# Designing a minibinder against the DUF4259 domain-containing protein from Ponticaulis

Target sequence: MGAWGVGSFENDGALDYLASVEEVGASLIAGSLGQPFVEPDLEMDDAVEVLVAAEIVAAAETGKLDRMPEGADAFLKSLGDLSGLKARARAAVTIVRDGSELSEVWAETDSHQQWLDDVNVLLSRLN

Starting binder: RSRAGLSDEEKAEFYRELAIRWFEYLISFIRQGNREFAEGSRAMFKKNTLLFRQRVERVLAAL

Folding the sequences together gives this model.
């Protein structure tokens, strides 16, 4: 995974996922947030997708676009109503934070606490 | 694990395998009557099918 920061969108997998959402549509958001409950072993690239899907839900719920890439307003409008996904998003992010391969990779770096802090901001927007 | 080090051909095989797995989940959730997870599995199947096709096109374009 080509990452340049701890943020949910600061990697190539996140940008690839956004393109997939544009192609597949809002059902992919729900599908990705379901992954931690379907797959016994969530791979690192899949965990990245969970975080991006959760960021989209959080932005839609709060109206705060400060974490989103450019064009987020139009992008969110194209997805329609994401209500009802907040609780699943919060649960899925918690699984990624506490026990995913992504968490293990960050734990081996000097940026582990920065990543945890960033994920906890995301969780605060899914209350 | 990460797919970053795989060739386009290896990624295509990987996405084909994922698409098959999500199709199996889709069928399983349909049989259980679980509409929400069936719809999610269908979306994951569609994503991985699209990614498979994209990698096949890149392989063919490089010939």
């Amino acid at each position: 995974m080509g990452a340049w920061g701890v943020g949910s969108f600061e990697n190539d997998g996140a940008l690839d996922y956004l393109a997939s959402v544009e192609e597949v549509g809002a059902s992919l958001i729900a599908g990705s947030l379901g992954q931690p409950f379907v797959e016994p072993d969530l791979e690192m690239d899949d965990a990245v997708e969970v975080l991006v899907a959760a960021e989209i839900v959080a932005a839609a719920e709060t109206g705060k676009l400060d974490r989103m890439p450019e064009g987020a307003d139009a992008f969110l409008k194209s997805l329609g109503d994401l209500s009802g996904l907040k609780a699943r998003a919060r649960a899925a992010v918690t699984i990624v934070r506490d026990g995913s391969e992504l968490s293990e990779v960050w734990a081996e770096t000097d940026s582990h606490q920065q990543w945890l802090d960033d994920v906890n901001v995301l969780l605060s927007r899914l209350n | 694990r990460s797919r970053a080090g795989l060739s386009d051909e290896e990624k295509a095989e990987f996405y084909r395998e994922l698409a098959i797995r999500w199709f199996e989940y889709l069928i399983s959730f349909i049989r259980q009557g679980n509409r929400e997870f069936a719809e999610g599995s269908r979306a994951m199947f569609k994503k991985n099918t699209l990614l498979f096709r994209q990698r096949v096109e890149r392989v063919l374009a490089a010939l």

All structures and binding outcomes here were predicted by computation, with no affinity measurements behind them.

## The binder's N-terminus and helix contacts

The first candidate changed binder lysine 46 to glutamate, and predicted affinity decreased. Lys46 had rested against target Val24, whereas the mutant could not be placed reliably. A negative charge may have been unwelcome near target Glu23. The starting design remained the running best.

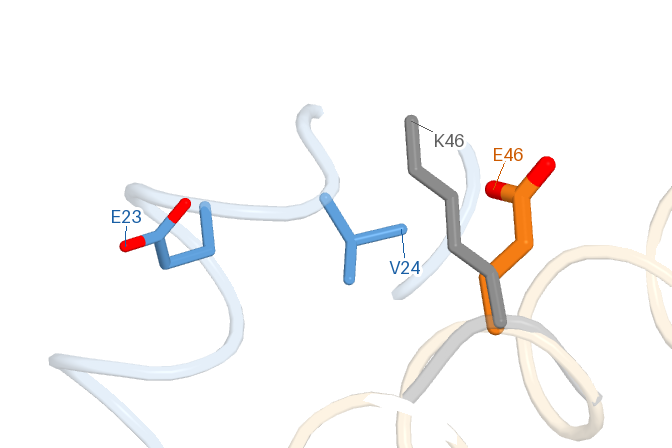
Lysine 46 to glutamate, overlaid on the earlier pose near target Glu23 and Val24, with the old side chain gray, the new one orange and target residues blue. Only one of the repeated predictions is pictured each time, with dashes for its possible hydrogen bonds; a bond that most other predictions lack is treated as absent in the text.

Mutating arginine 1 to serine gave a better predicted binder, which became the running best. At the tip of the binder's N-terminal loop, arginine had only grazed target Glu43, Asp45 and Glu101. Serine hydrogen-bonded to Glu101, perhaps because a smaller residue let the tip settle closer. Binder Phe37 also gained contact with the target's own Phe37.

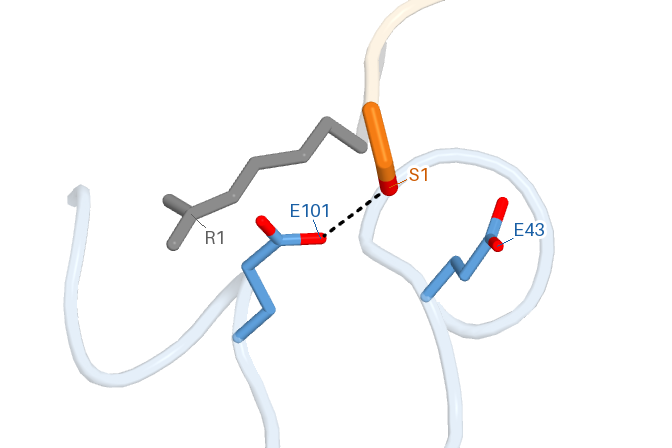
Arginine 1 to serine, with target Glu43 and Glu101.

With phenylalanine 29 changed to tryptophan in helix 1, predicted affinity was far lower, and the mutation was dropped. Phe29 had packed against target Val38, but the larger ring found no lasting contact, and binder Phe37 parted from target Phe37. Tryptophan probably fitted this hydrophobic patch poorly.

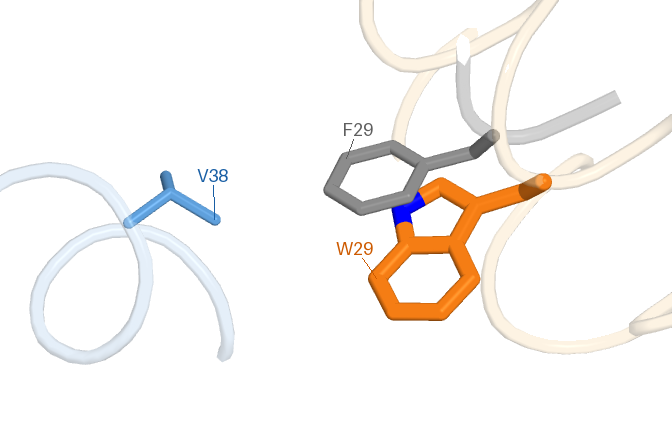
Phenylalanine 29 to tryptophan, with target Val38.

Changing glutamate 36 to leucine in helix 2 was predicted to be very damaging and was not kept. Glu36 had lain against target Arg88 and formed a salt bridge with it. Leucine could not pair with that charge, a plausible reason why no dependable binding arrangement emerged.

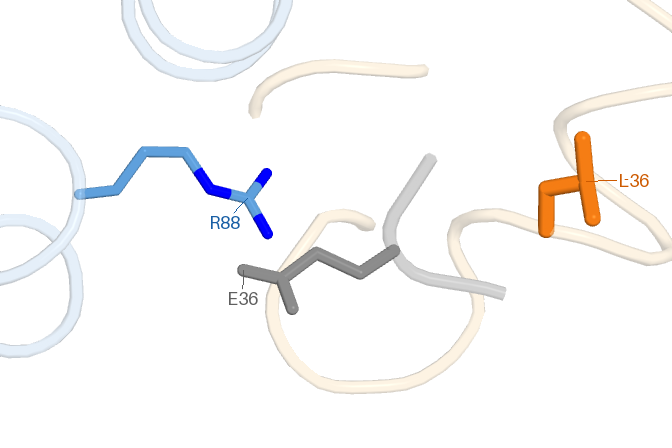
Glutamate 36 to leucine, overlaid on the earlier pose, with target Arg88.

## Helix 1 and target residues Val38 to Asp46

The candidate with tyrosine 25 mutated to histidine ranked higher and became the running best. Both rings packed against target Val38 and Glu39 and hydrogen-bonded to Glu39, so the contacts did not explain the gain.

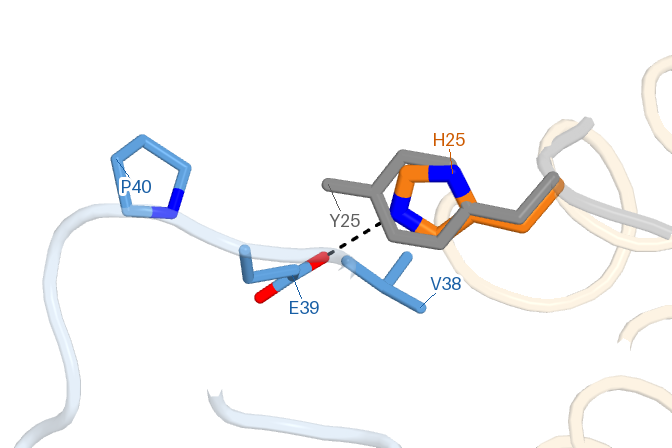
Tyrosine 25 to histidine, with target Val38, Glu39 and Pro40.

Predicted affinity increased when leucine 18 was changed to arginine, and the mutation was carried forward. Leucine had made no consistent contact, while arginine formed salt bridges with target Glu43 and Asp46. A long, positive side chain evidently suited this acidic stretch. Binder Arg21 also began to pack against target Glu39.

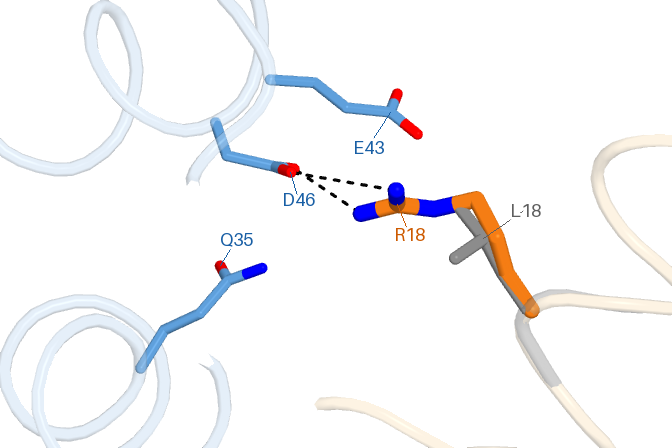
Leucine 18 to arginine, with target Gln35, Glu43 and Asp46.

Mutating phenylalanine 29 to isoleucine produced a much poorer predicted binder, so Phe29 stayed. Like tryptophan, isoleucine failed to hold target Val38. Binder Arg21 and Trp22 also stopped packing against target Glu39, and new contacts from binder Arg3 and Phe14 to target Glu43 did not compensate. The position seemed to need phenylalanine's shape as well as its hydrophobicity.

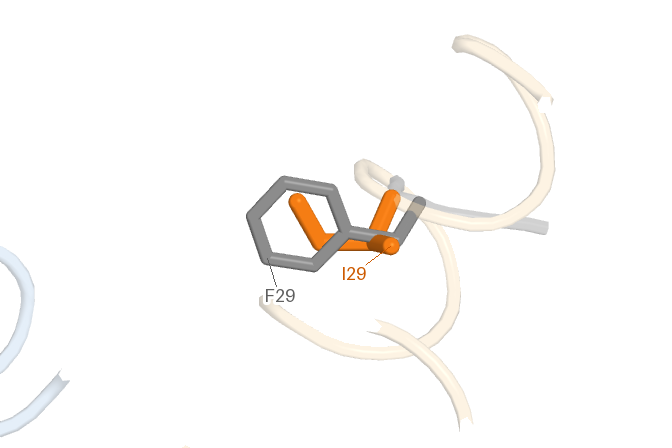
Phenylalanine 29 to isoleucine, with the old binder overlaid on the new pose and no target residue near enough to draw.

A candidate combining histidine 25 to valine with leucine 50 to valine ranked far lower and was discarded. Val25 still touched target Val38 but lost histidine's packing and hydrogen bond with Glu39. In helix 2, Val50 no longer reached target Glu23 as leucine had. The binder shifted, and its Arg3 came away from target Asp45. Either shortened side chain could have been responsible.

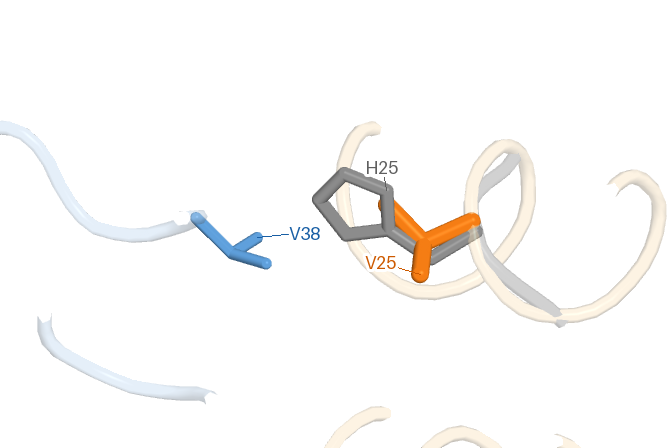
Histidine 25 to valine, with the old binder overlaid on the new pose and target Val38.

## Helix 2 and the binder's arginines

When alanine 43 was changed to tyrosine, predicted affinity decreased sharply, and the running best stood. The alanine methyl had sat against target Ser27 and Leu28, while the tyrosine candidate had no trustworthy placement. There was probably too little room for a ring between the helices.

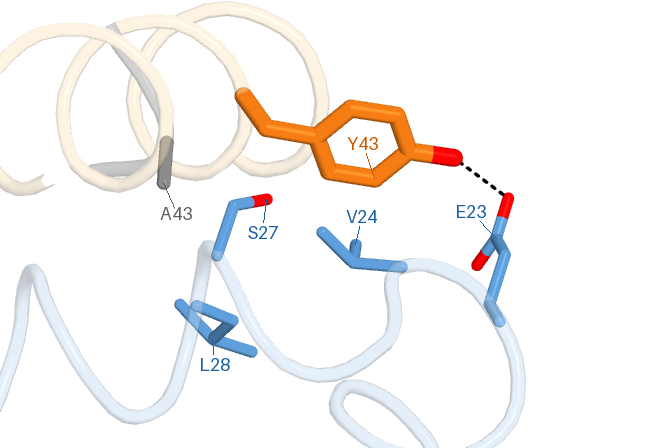
Alanine 43 to tyrosine, with target Glu23, Val24, Ser27 and Leu28.

Together, arginine 3 to tyrosine and arginine 18 to glutamine were predicted to be highly damaging, and neither was kept. Tyr3 still leaned on target Asp45 but could not form arginine's salt bridge, and Gln18 replaced neither bridge to target Glu43 and Asp46. Losing positive charge opposite this acidic patch was the likely cause, though each mutation's share was unknown.

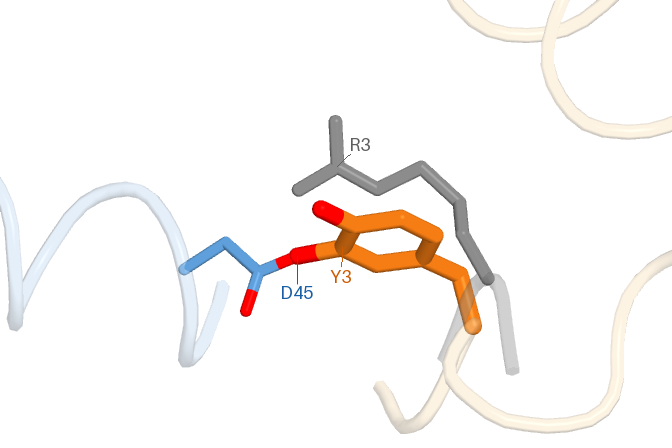
Arginine 3 to tyrosine, with target Asp45.

Changing lysine 46 to histidine was predicted to be tolerated, with no clear gain, so lysine was retained. Both packed against target Val24. Alongside the glutamate result, this suggested that the site could do without a full positive charge but disfavored a negative one.

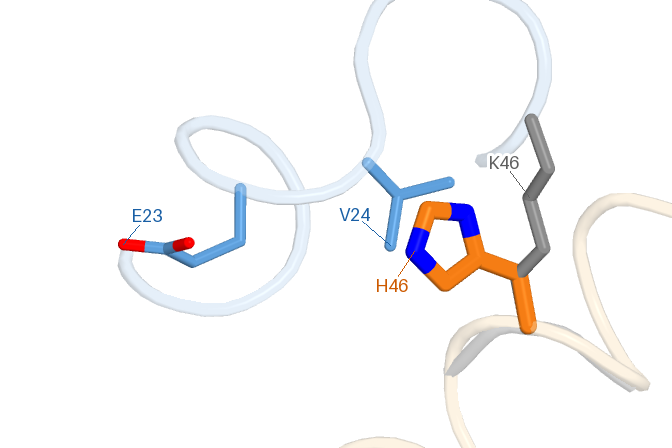
Lysine 46 to histidine, with target Glu23 and Val24.

Glycine 40 to isoleucine, paired with lysine 47 to tyrosine, gave higher predicted affinity and a new running best. Gly40 had scarcely met target Gly31, whereas Ile40 packed against target Gly34 and Arg88. Tyr47 kept lysine's contacts with target Ser20 and Leu28, added packing against Tyr17 and Glu49, and replaced the Glu49 salt bridge with a hydrogen bond. Binder Ala43 lost its contacts, and binder Glu36 stopped packing against target Arg88 but kept the salt bridge. Fuller coverage of the target's helices probably helped, though neither mutation could be credited alone.

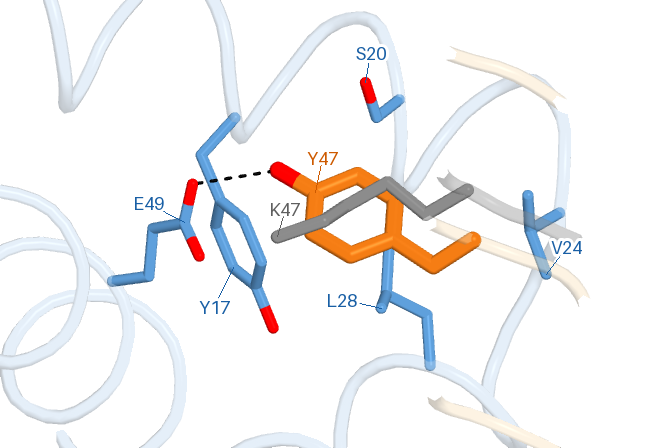
Lysine 47 to tyrosine, with target Tyr17, Ser20, Val24, Leu28 and Glu49.

## Around target Phe37 to Glu43

Predicted affinity hardly moved when arginine 21 was mutated to tyrosine, and the running best was unchanged. A hydrogen bond to target Glu39 replaced arginine's packing and salt bridge there. Binder Ile40 gained contact with target Val38, while binder Ser1 and His25 lost their hydrogen bonds. Glu39 apparently accepted a neutral donor at position 21.

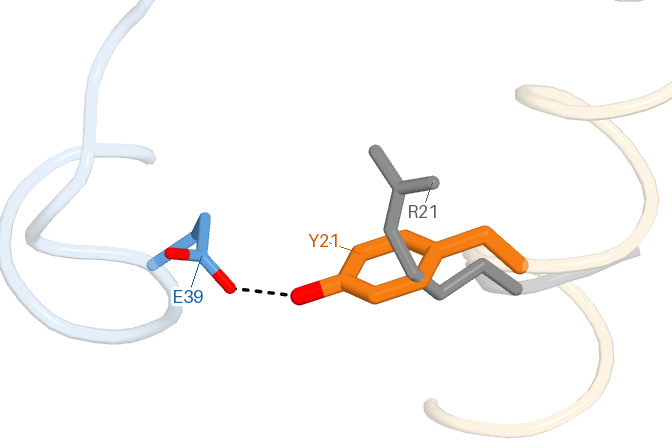
Arginine 21 to tyrosine, with target Glu39.

The candidate carrying phenylalanine 14 to leucine and phenylalanine 37 to leucine ranked about level and was not adopted. Leu14 lost the ring's contact with target Glu43. Leu37 only brushed target Val38, where phenylalanine had packed against both Phe37 and Val38. These rings may have contributed little, or a new salt bridge from binder Arg3 to target Glu49 may have offset their loss.

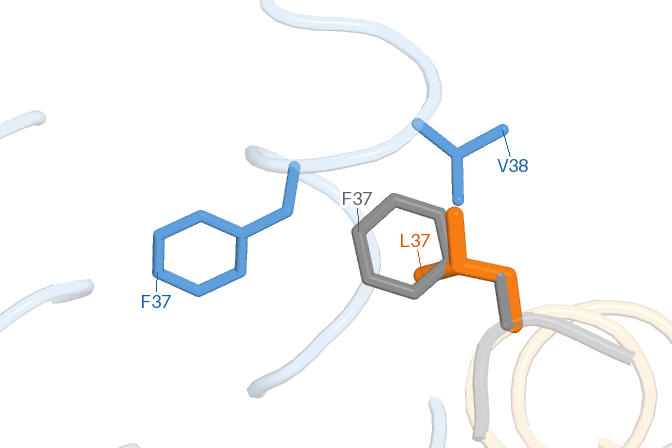
Binder phenylalanine 37 to leucine, with target Phe37 and Val38.

## The N-terminal loop and position 47

Mutating arginine 3 to asparagine made a poorer predicted binder, which was set aside. The residue's backbone still hydrogen-bonded to target Asp45, but the short, neutral side chain lost the packing there and the salt bridges to Asp45 and Asp46. New target contacts from binder Ser2 and Ala4 did not make up the difference.

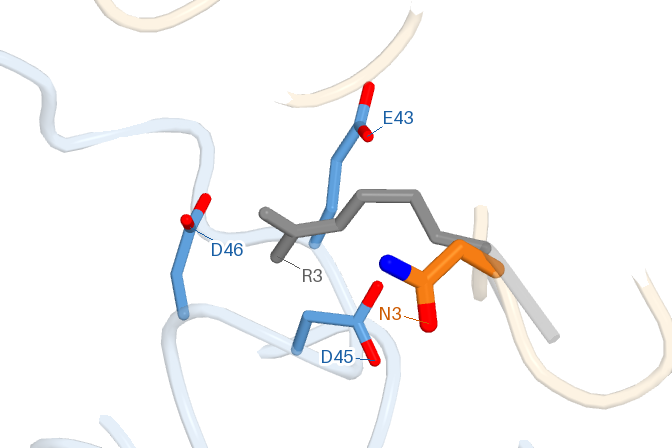
Arginine 3 to asparagine, with target Glu43, Asp45 and Asp46.

With serine 1 changed to asparagine, predicted affinity was much lower, so serine stayed. The backbone hydrogen bond to target Glu101 disappeared, leaving Asn1 only skimming Glu43 and Asp45, much as arginine had. Binder Arg3 also exchanged target Asp46 for Glu49. The loop may have been displaced, but that hydrogen bond alone could not explain the drop, since the Tyr21 candidate had lost it without penalty.

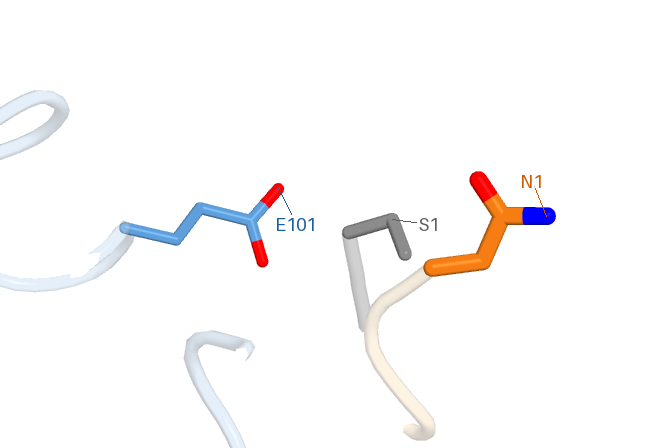
Serine 1 to asparagine, with target Glu101.

Changing tyrosine 47 to glutamine was predicted to be severely damaging, and Tyr47 remained. Glutamine kept contact with target Leu28 and hydrogen-bonded to the backbone of Ser27, but gave up Tyr17, Ser20 and Glu49. The binder moved, breaking its links from Ser1 to target Glu101 and from Glu36 to target Arg88, along with Arg3's salt bridge to target Asp45. Reaching Glu49, as both tyrosine and lysine had, probably helped hold it in place.

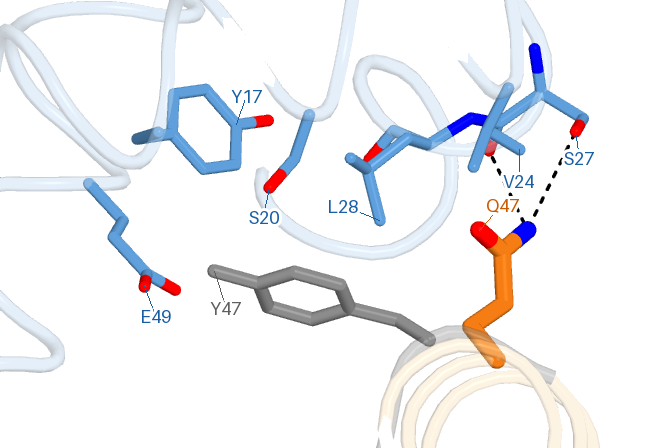
Tyrosine 47 to glutamine, with target Tyr17, Ser20, Val24, Ser27, Leu28 and Glu49.

Serine 1 to threonine left predicted affinity essentially unchanged, and the running best kept serine. Both formed the backbone hydrogen bond to target Glu101. Unlike arginine and asparagine, small hydroxyl-bearing residues seemed to let the loop tip make this approach.

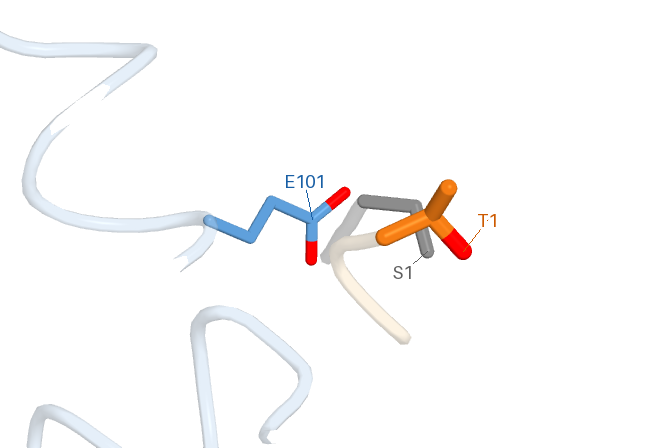
Serine 1 to threonine, with target Glu101.

The candidate with arginine 3 mutated to lysine ranked lower and was not retained. Lysine preserved the backbone hydrogen bond, packing and salt bridge with target Asp45 but missed Asp46. As both lysine and asparagine fell short, arginine's broad, charged guanidinium group was probably better able to span the neighboring aspartates.

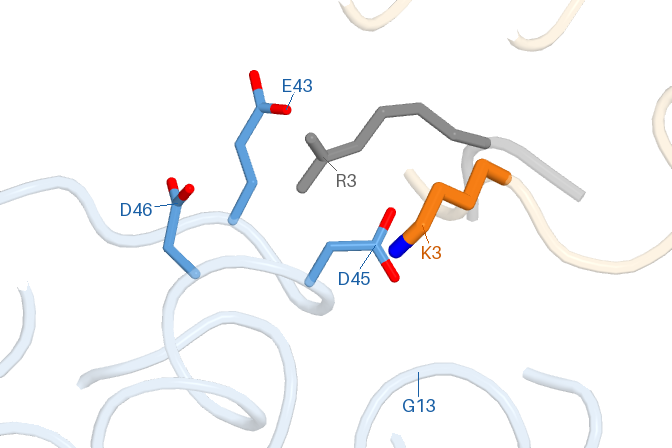
Arginine 3 to lysine, with target Gly13, Glu43, Asp45 and Asp46.

## What the target wants from a binder

The best design overall carried arginine 1 to serine, leucine 18 to arginine, tyrosine 25 to histidine, glycine 40 to isoleucine and lysine 47 to tyrosine. It was a far better predicted binder than the start, with a confidently modelled interface.

Final binder: SSRAGLSDEEKAEFYRERAIRWFEHLISFIRQGNREFAEISRAMFKYNTLLFRQRVERVLAAL

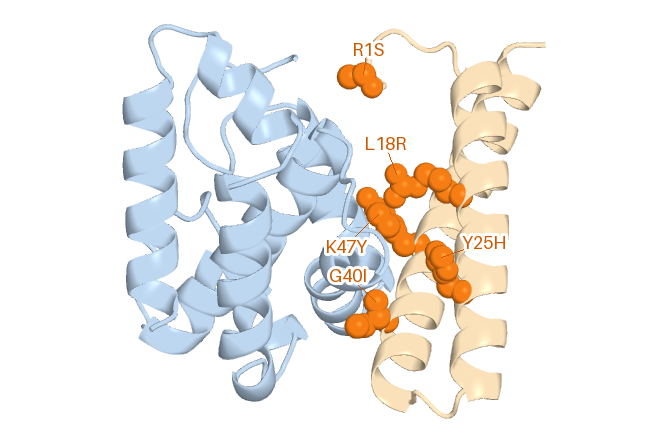
The final complex, with the target pale blue, the binder pale orange and side chains that differ from the start as orange spheres.

The predictions favored arginines at binder positions 3 and 18, facing the target's acidic Glu43, Asp45 and Asp46, and serine or threonine at position 1 near target Glu101. Around target Val38 and Glu39, they favored phenylalanine at binder position 29, histidine at 25 and a hydrogen-bond donor at 21, alongside Trp22, which was never varied. On helix 2, they favored Glu36 opposite target Arg88, a small residue at 43, and Ile40 together with Tyr47, whose ring reached target Tyr17, Ser20, Leu28 and Glu49.

Binder positions 14 and 37 tolerated a joint change to leucine, and 46 accepted histidine. The predictions argued against arginine or asparagine at 1, replacing Arg3 or Phe29, leucine at 36, a bulky ring at 43, negative charge at 46, glutamine at 47, and shortening 25 and 50 together to valine.